# Side-chain changes in a minibinder against a Streptomycetaceae carrier domain-containing protein

The target was a carrier domain-containing protein from Streptomycetaceae, or possibly one domain of it: MTDNRTVVTVPAELRTALAALASEACDGELSAAELLAAGGTPFVLLGVGSLAQLRLLDAVESTYGVFFDLTGPIGFPDGLDALAENLVAEHGVTPTADAG

The starting design was a 93-residue minibinder: SEMMKKAAATVRSSKIVRVTIKKKGEEPKIYIGTEPQAFPDPDRGSLFLLFQIPAEGFELVIEIRPDGTIAIKGEDGKFTASKEYSVEVEKLD

Structure prediction before any mutation:
Amino acid sequence: MTDNRTVVTVPAELRTALAALASEACDGELSAAELLAAGGTPFVLLGVGSLAQLRLLDAVESTYGVFFDLTGPIGFPDGLDALAENLVAEHGVTPTADAG
Amino acid sequence: SEMMKKAAATVRSSKIVRVTIKKKGEEPKIYIGTEPQAFPDPDRGSLFLLFQIPAEGFELVIEIRPDGTIAIKGEDGKFTASKEYSVEVEKLD
Repeated sequence: MTDNRTVVTVPAELRTALAALASEACDGELSAAELLAAGGTPFVLLGVGSLAQLRLLDAVESTYGVFFDLTGPIGFPDGLDALAENLVAEHGVTPTADAG
Repeated sequence: SEMMKKAAATVRSSKIVRVTIKKKGEEPKIYIGTEPQAFPDPDRGSLFLLFQIPAEGFELVIEIRPDGTIAIKGEDGKFTASKEYSVEVEKLD
């Protein structure tokens, strides 16, 4: 009952920055606030299609200096929270809070 | 590359295309694609091509990389990459 698994903690600043990038990637069809509110929803179900997801991929790779291997088992994460968790867990992205 | 330029031009001028995917030693896969789109990604040096495949009910995504590698996301939703792939796009309309 008390045994909690290690949970990937996503900084709020990262989540907010990704929402802004995702909103730009879809040309503002969804606002950053709408994306934050739906962070657990896959992008395709929000109407963020493949072209917007490719724009988001490019923006994330440029902003954080990471590379997504699209042929890998995970590919590109489908959803704001999935993307944020992947950046922290798999790419070591820690925007402003890692200096403790 | 000249192949990327030709593919992008065909996609941008077309509403309906035939997409032929060949891999060495295998039978070609042929799709009729609609709503063709081309997205150049200069940071990767790649060209992404996107097609709806109404007969099969999925979206086909193809990345053409500068080193000649082609990555294809087909019906199973996963990218597979190989230098042995070749892709042809023919305008049908």

The target site combined a helical stretch with a neighbouring loop. The helix ran from Ser50 through the hydrophobic Leu51, Leu54 and Leu57, with Arg55 among them, to the acidic Asp58 and Glu61, followed by Ser62. The loop contributed Phe67, Phe68, Leu70 and Thr71. The binder faced this surface with several strands and a loop of its own.

All structures and effects on binding described here were computed rather than measured. Each trial was built on and compared with the template, meaning the best design up to that point, and every change was made in the binder.

## Trial 1: Phe79Trp

Phe79Trp was predicted to be very harmful. Phe79, on binder strand 7, had rested against the target's loop residues Leu70 and Thr71, and with tryptophan there the binder could not be placed reliably. The larger ring may have been hard to accommodate in this design. The starting sequence remained the template.

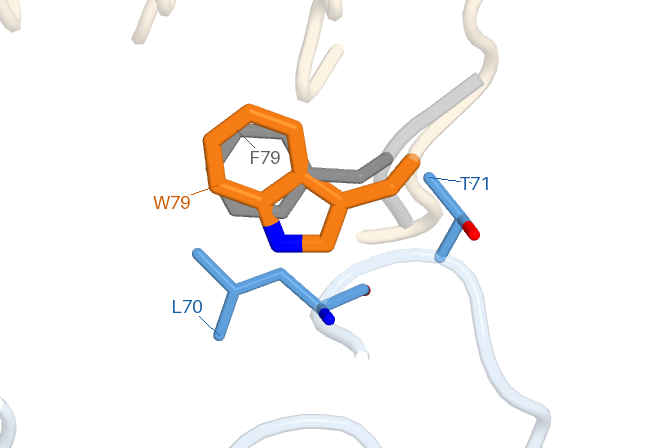
Phe79Trp overlaid on the template's pose near target Leu70 and Thr71, with the old side chain in gray, the new one in orange and target residues in blue. These views use one predicted model apiece and draw its polar contacts as dashes; a bond that most other predictions lack is treated as absent in the text.

## Trial 2: Ala7Met and Ile30Thr

Together, Ala7Met and Ile30Thr scored far below the template and were dropped. Neither Ala7 in binder helix 1 nor Ile30 on strand 2 had made steady contact with the target, yet the variant had no dependable binding mode. The contacts did not explain this, although disturbed packing within the binder was one possibility.

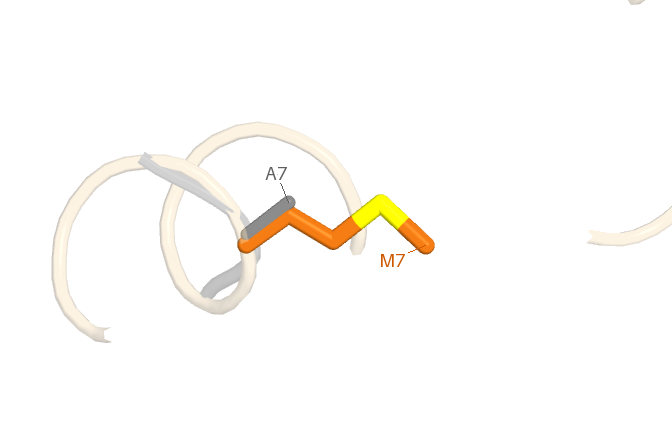
Ala7Met overlaid on the template's pose, with no target residue near enough to draw.

## Trial 3: Asp43Ser and Phe79Trp

The calculation strongly disfavored Asp43Ser combined with Phe79Trp. Asp43, in a binder loop, had placed a negative charge near target Asp58, and serine removed that charge. Any relief was apparently too small to offset the tryptophan facing target Leu70 and Thr71, since the binder's placement was again uncertain. The pair was not kept.

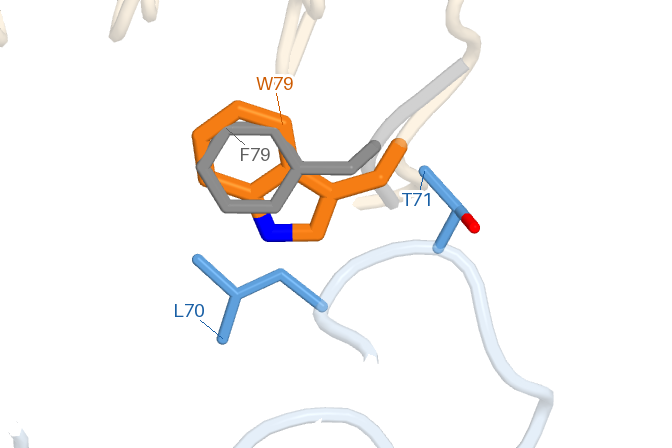
Phe79Trp from this variant, superimposed on the template's pose beside target Leu70 and Thr71.

## Trial 4: Arg44Lys

Arg44Lys was predicted to destabilize the complex severely and was discarded. Arg44, in the binder loop, had formed a salt bridge with target Glu61 and lain against Phe67. Lysine preserved the charge but gave no trustworthy arrangement of the two chains. This suggested a need for arginine's longer reach or its flat guanidinium group, which can donate hydrogen bonds in several directions.

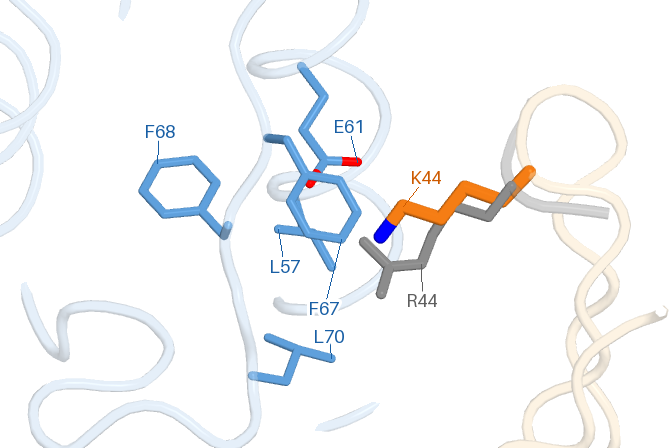
Arg44Lys overlaid on the template's pose among target Leu57, Glu61, Phe67, Phe68 and Leu70.

## Trial 5: Phe39Leu and Glu59Gln

The variant carrying Phe39Leu and Glu59Gln scored far below the template. Phe39 on binder strand 3 had covered target Leu51, Leu54 and Arg55, while Glu59 on strand 5 had hydrogen-bonded to target Ser50. Leucine offers less surface than phenylalanine, and an amide is a weaker acceptor than a carboxylate. Either could have been why no convincing complex emerged, and both changes were dropped.

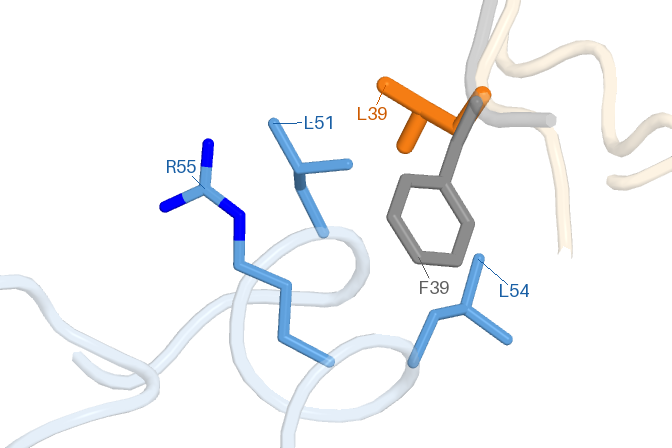
Phe39Leu superimposed on the template's pose, with target Leu51, Leu54 and Arg55.

## Trial 6: Leu50Ile

Leu50Ile was predicted to be harmless, scoring about level with the template, which was retained. The binder's Leu50, on strand 4, had touched the target's Ser50, Leu51 and Leu54. Isoleucine lost the serine contact but still met the leucines, so the hydrophobic contact was probably the important part.

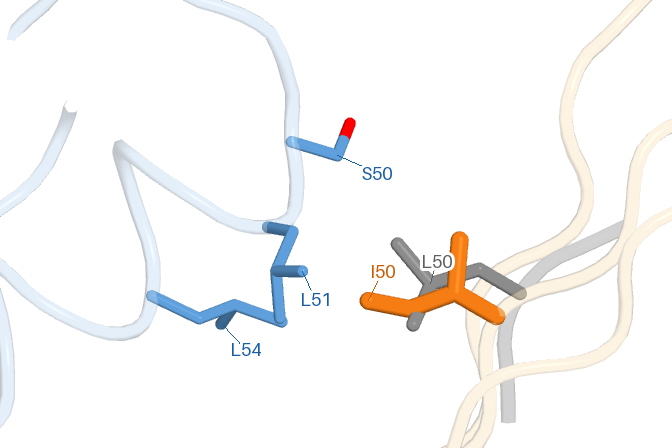
Binder Leu50Ile beside target Ser50, Leu51 and Leu54.

## Trial 7: Phe79Ser

Phe79Ser was heavily disfavored by the calculation and was not kept. A small polar side chain replaced the ring that had met target Leu70 and Thr71, and the model no longer settled on a binding position. Loss of nonpolar cover over the target loop was a likely cause.

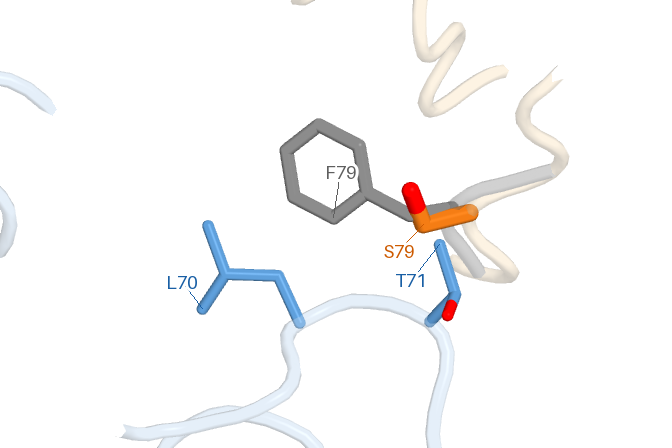
Phe79Ser overlaid on the template's pose next to target Leu70 and Thr71.

## Trial 8: Phe79Tyr

Phe79Tyr scored far below the template, which stayed unchanged. Tyrosine added only a hydroxyl to the ring facing target Leu70 and Thr71, yet the docking became unreliable. Because smaller, larger and more polar replacements had all fared badly, the starting interface may have been too marginal to absorb a disturbance here.

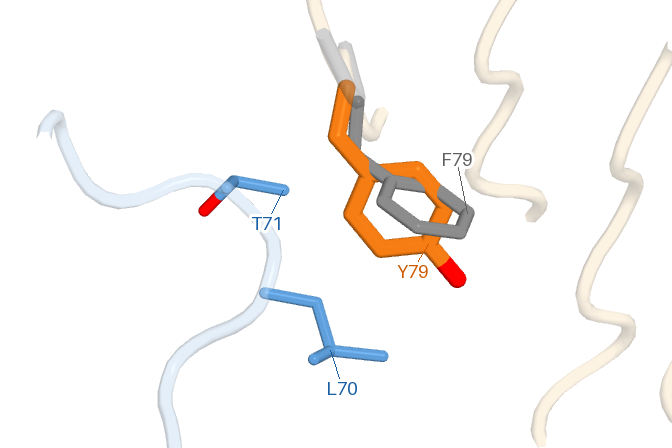
Phe79Tyr superimposed on the template's pose, with target Leu70 and Thr71.

## Trial 9: Arg65Met and Ala81Glu

Arg65Met with Ala81Glu was predicted to be very harmful. Arg65 on binder strand 5 had only grazed target Thr71, whereas Ala81 on strand 7 had sat against it. The variant could not be positioned with confidence and was set aside. A larger, charged residue beside Thr71 might have fitted poorly, but the effects of the two changes were not separated.

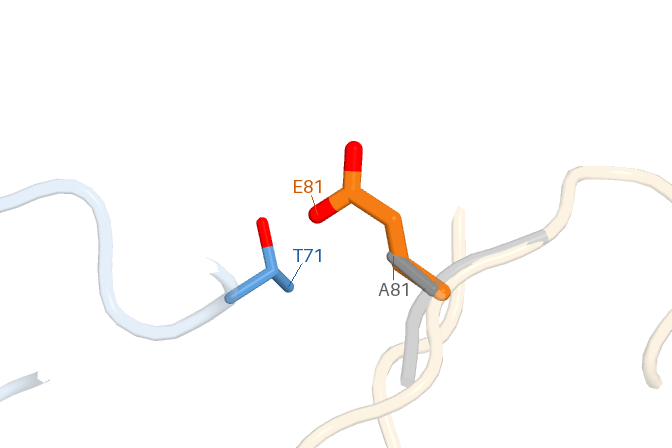
Ala81Glu overlaid on the template's pose beside target Thr71.

## Trial 10: Asp41Arg and Phe79Trp

Asp41Arg together with Phe79Trp scored above the template, and both changes were carried forward. Asp41 on binder strand 3 had pressed against target Asp58, with its negative charge close to both that residue and Glu61. Arginine formed salt bridges with these acids and reached target Leu57. The close approach of binder Asp43 to Asp58 also disappeared, while Trp79 kept the contacts with target Leu70 and Thr71.

This variant differed from that of trial 1 only at position 41, which pointed to Asp41Arg as the source of the gain, probably through relief of charge repulsion. Tryptophan was accommodated here, but was not shown to be preferable to phenylalanine.

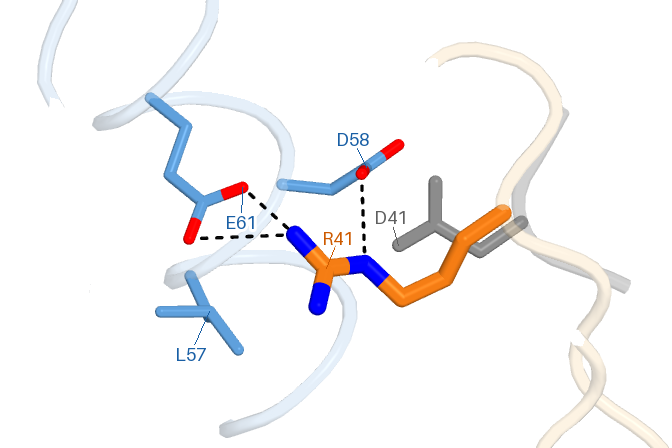
Asp41Arg with target Leu57, Asp58 and Glu61.

## Trial 11: Arg41Ser

Arg41Ser was predicted to stabilize the complex greatly, and the variant became the template. Serine gave up arginine's salt bridges and its contact with target Leu57, making a hydrogen bond to target Asp58 instead. Binder Asp43 gained a backbone hydrogen bond to Asp58, although its charge now lay near both Asp58 and Glu61.

A plausible reading was that a small neutral donor let the binder loop sit more snugly against the target helix. Salt bridges on a surface pay for desolvation and for immobilizing a long side chain, so an opposite charge is not always the best partner for an acid.

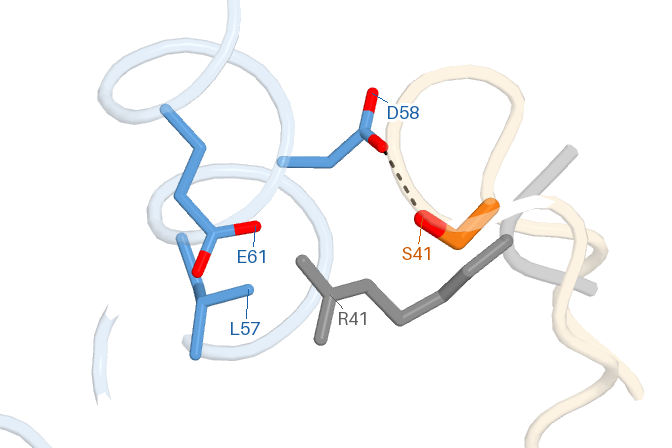
Arg41Ser with target Leu57, Asp58 and Glu61.

## Trial 12: Pro42Ala

Pro42Ala was neither favored nor disfavored by the calculation, so proline stayed. Both residues at this binder loop position only brushed target Asp58. The backbone restraint of proline appeared to matter little here.

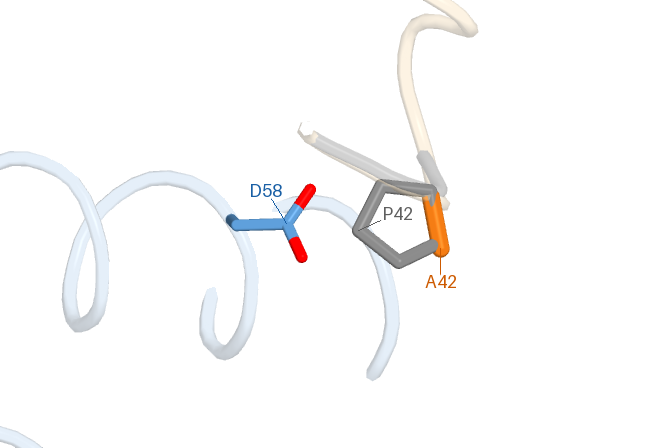
Pro42Ala near target Asp58.

## Trial 13: Asp43Ser

Asp43Ser was predicted to be helpful and joined the template. The binder's aspartate had touched target Glu61 and Ser62 while holding its charge close to Asp58 and Glu61. Serine lost the Ser62 contact, but kept the backbone hydrogen bond to Asp58 and added hydrogen bonds to both acids. Binder Arg44 also came to lie against Glu61.

Exchanging a repelling carboxylate for a hydroxyl donor probably accounted for the gain. The same change had not rescued trial 3, where Asp41 was still present, so its value may have depended on that neighbour.

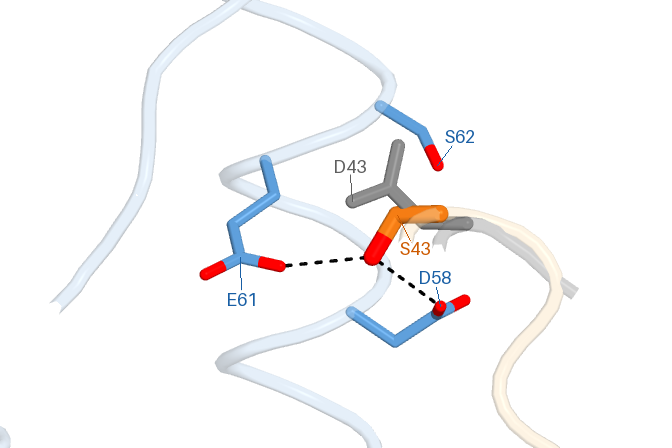
Asp43Ser with target Asp58, Glu61 and Ser62.

## Trial 14: Leu50Tyr and Glu59Thr

The combination of Leu50Tyr and Glu59Thr was strongly disfavored by the calculation and was dropped. The binder's Tyr50 still met target Ser50 and Leu51 but lost Leu54, and Thr59 did not maintain the hydrogen bond to target Ser50. Binder Phe39 also lost contact with target Arg55 and Asp58. The strands may have shifted against the helix, though neither change could be blamed alone.

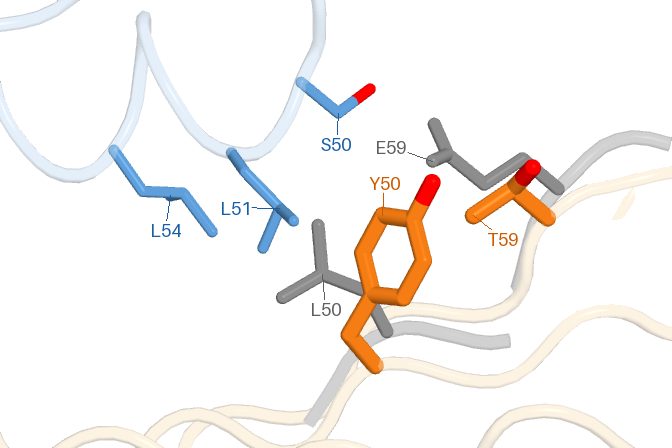
Binder Leu50Tyr and Glu59Thr with target Ser50, Leu51 and Leu54.

## Trial 15: Arg44Met

Arg44Met scored far below the template, so arginine was retained. It had lain against target Leu57, Glu61 and Phe67, formed a salt bridge with Glu61 and hydrogen-bonded to the backbone of Phe68. Methionine merely touched Glu61, and binder Ser43 no longer nestled against that residue. Taken with the lysine result, this suggested that neither positive charge nor a long nonpolar chain could stand in for the guanidinium group.

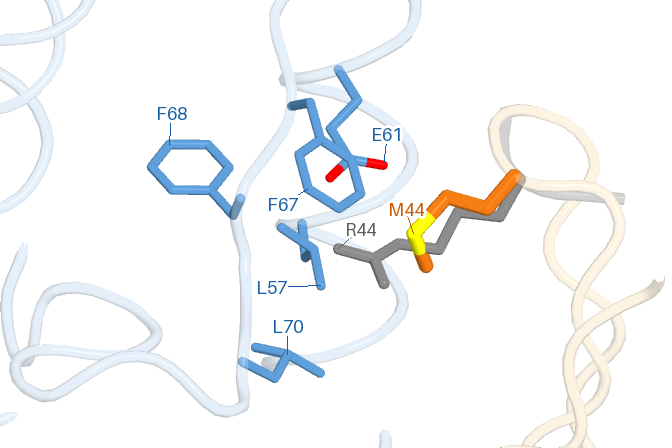
Arg44Met among target Leu57, Glu61, Phe67, Phe68 and Leu70.

## Trial 16: Phe39Gln and Glu59Thr

Phe39Gln plus Glu59Thr was predicted to be harmful and was not adopted. Binder Phe39 had spanned target Leu51, Leu54, Arg55 and Asp58, whereas glutamine reached only Leu51 and Arg55. The short Thr59 made just a glancing contact with target Ser50 in place of a hydrogen bond. Either loss could have contributed.

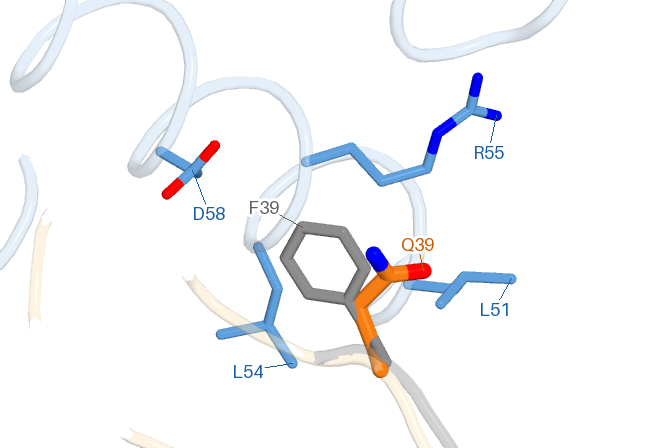
Phe39Gln with target Leu51, Leu54, Arg55 and Asp58.

## Trial 17: Leu50Ser

Leu50Ser was predicted to destabilize the complex, and the template kept its leucine. That side chain had contacted the target's Ser50, Leu51 and Leu54, while the new serine made no lasting contact with the target. Since isoleucine had been tolerated earlier, the position seemed to need a medium-sized hydrophobic group.

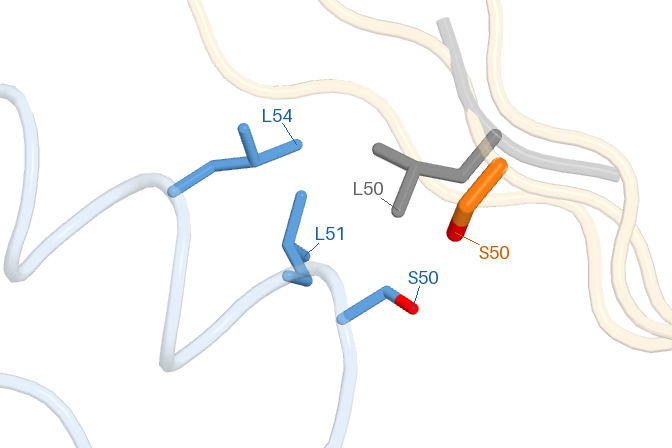
Binder Leu50Ser opposite target Ser50, Leu51 and Leu54.

## Trial 18: Phe39Glu and Ser41Asn

Phe39Glu with Ser41Asn scored far below the template and was discarded. Binder Glu39 still touched target Leu51 and Arg55 and gained a salt bridge with the latter, but lost Leu54 and Asp58. Asn41 touched target Asp58 without serine's hydrogen bond, and binder Arg44 lost its contact with target Leu57. The new salt bridge evidently did not make up for these losses, though the share due to each change was unknown.

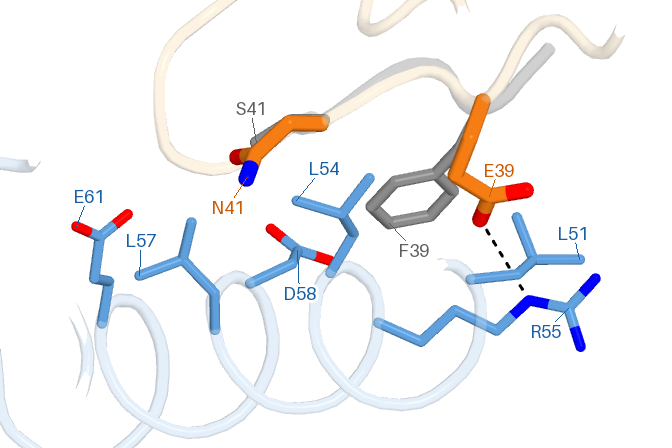
Phe39Glu and Ser41Asn with target Leu51, Leu54, Arg55, Leu57, Asp58 and Glu61.

## The final design

The best design was the template from trial 13, which scored far above the start and had a confidently predicted interface. It differed from the starting design by Asp41Ser, Asp43Ser and Phe79Trp.

Its sequence was: SEMMKKAAATVRSSKIVRVTIKKKGEEPKIYIGTEPQAFPSPSRGSLFLLFQIPAEGFELVIEIRPDGTIAIKGEDGKWTASKEYSVEVEKLD

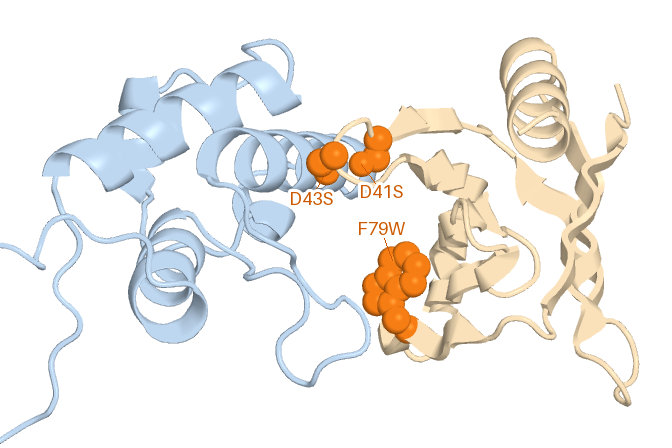
The whole final complex, with the target in pale blue, the binder in pale orange and side chains that differ from the start as orange spheres.

## What this target wants from a binder

Opposite the target's Asp58 and Glu61, the predictions favored small, neutral hydrogen-bond donors, with serine preferred to aspartate at binder positions 41 and 43. Serine also scored far above arginine at 41. At binder position 44 they favored arginine, which linked target Glu61 to the loop at Phe67 and Phe68, and strongly disfavored lysine and methionine.

Over target Leu51 and Leu54, they favored hydrophobic cover from binder Phe39 and from leucine or isoleucine at 50, with Glu59 hydrogen-bonding to target Ser50 alongside. The evidence for positions 39 and 59 came only from paired changes. Binder Phe48 bridged target Leu54 and Leu70 in the model but was never varied. Against target Leu70 and Thr71, binder position 79 suited a largely nonpolar aromatic ring: phenylalanine, or tryptophan once Asp41 had been replaced. Serine and tyrosine there were strongly disfavored in the starting design.

Overall, the predictions argued against placing acids beside the target's acids, putting polar side chains over its leucines, or judging a change by its salt bridges alone.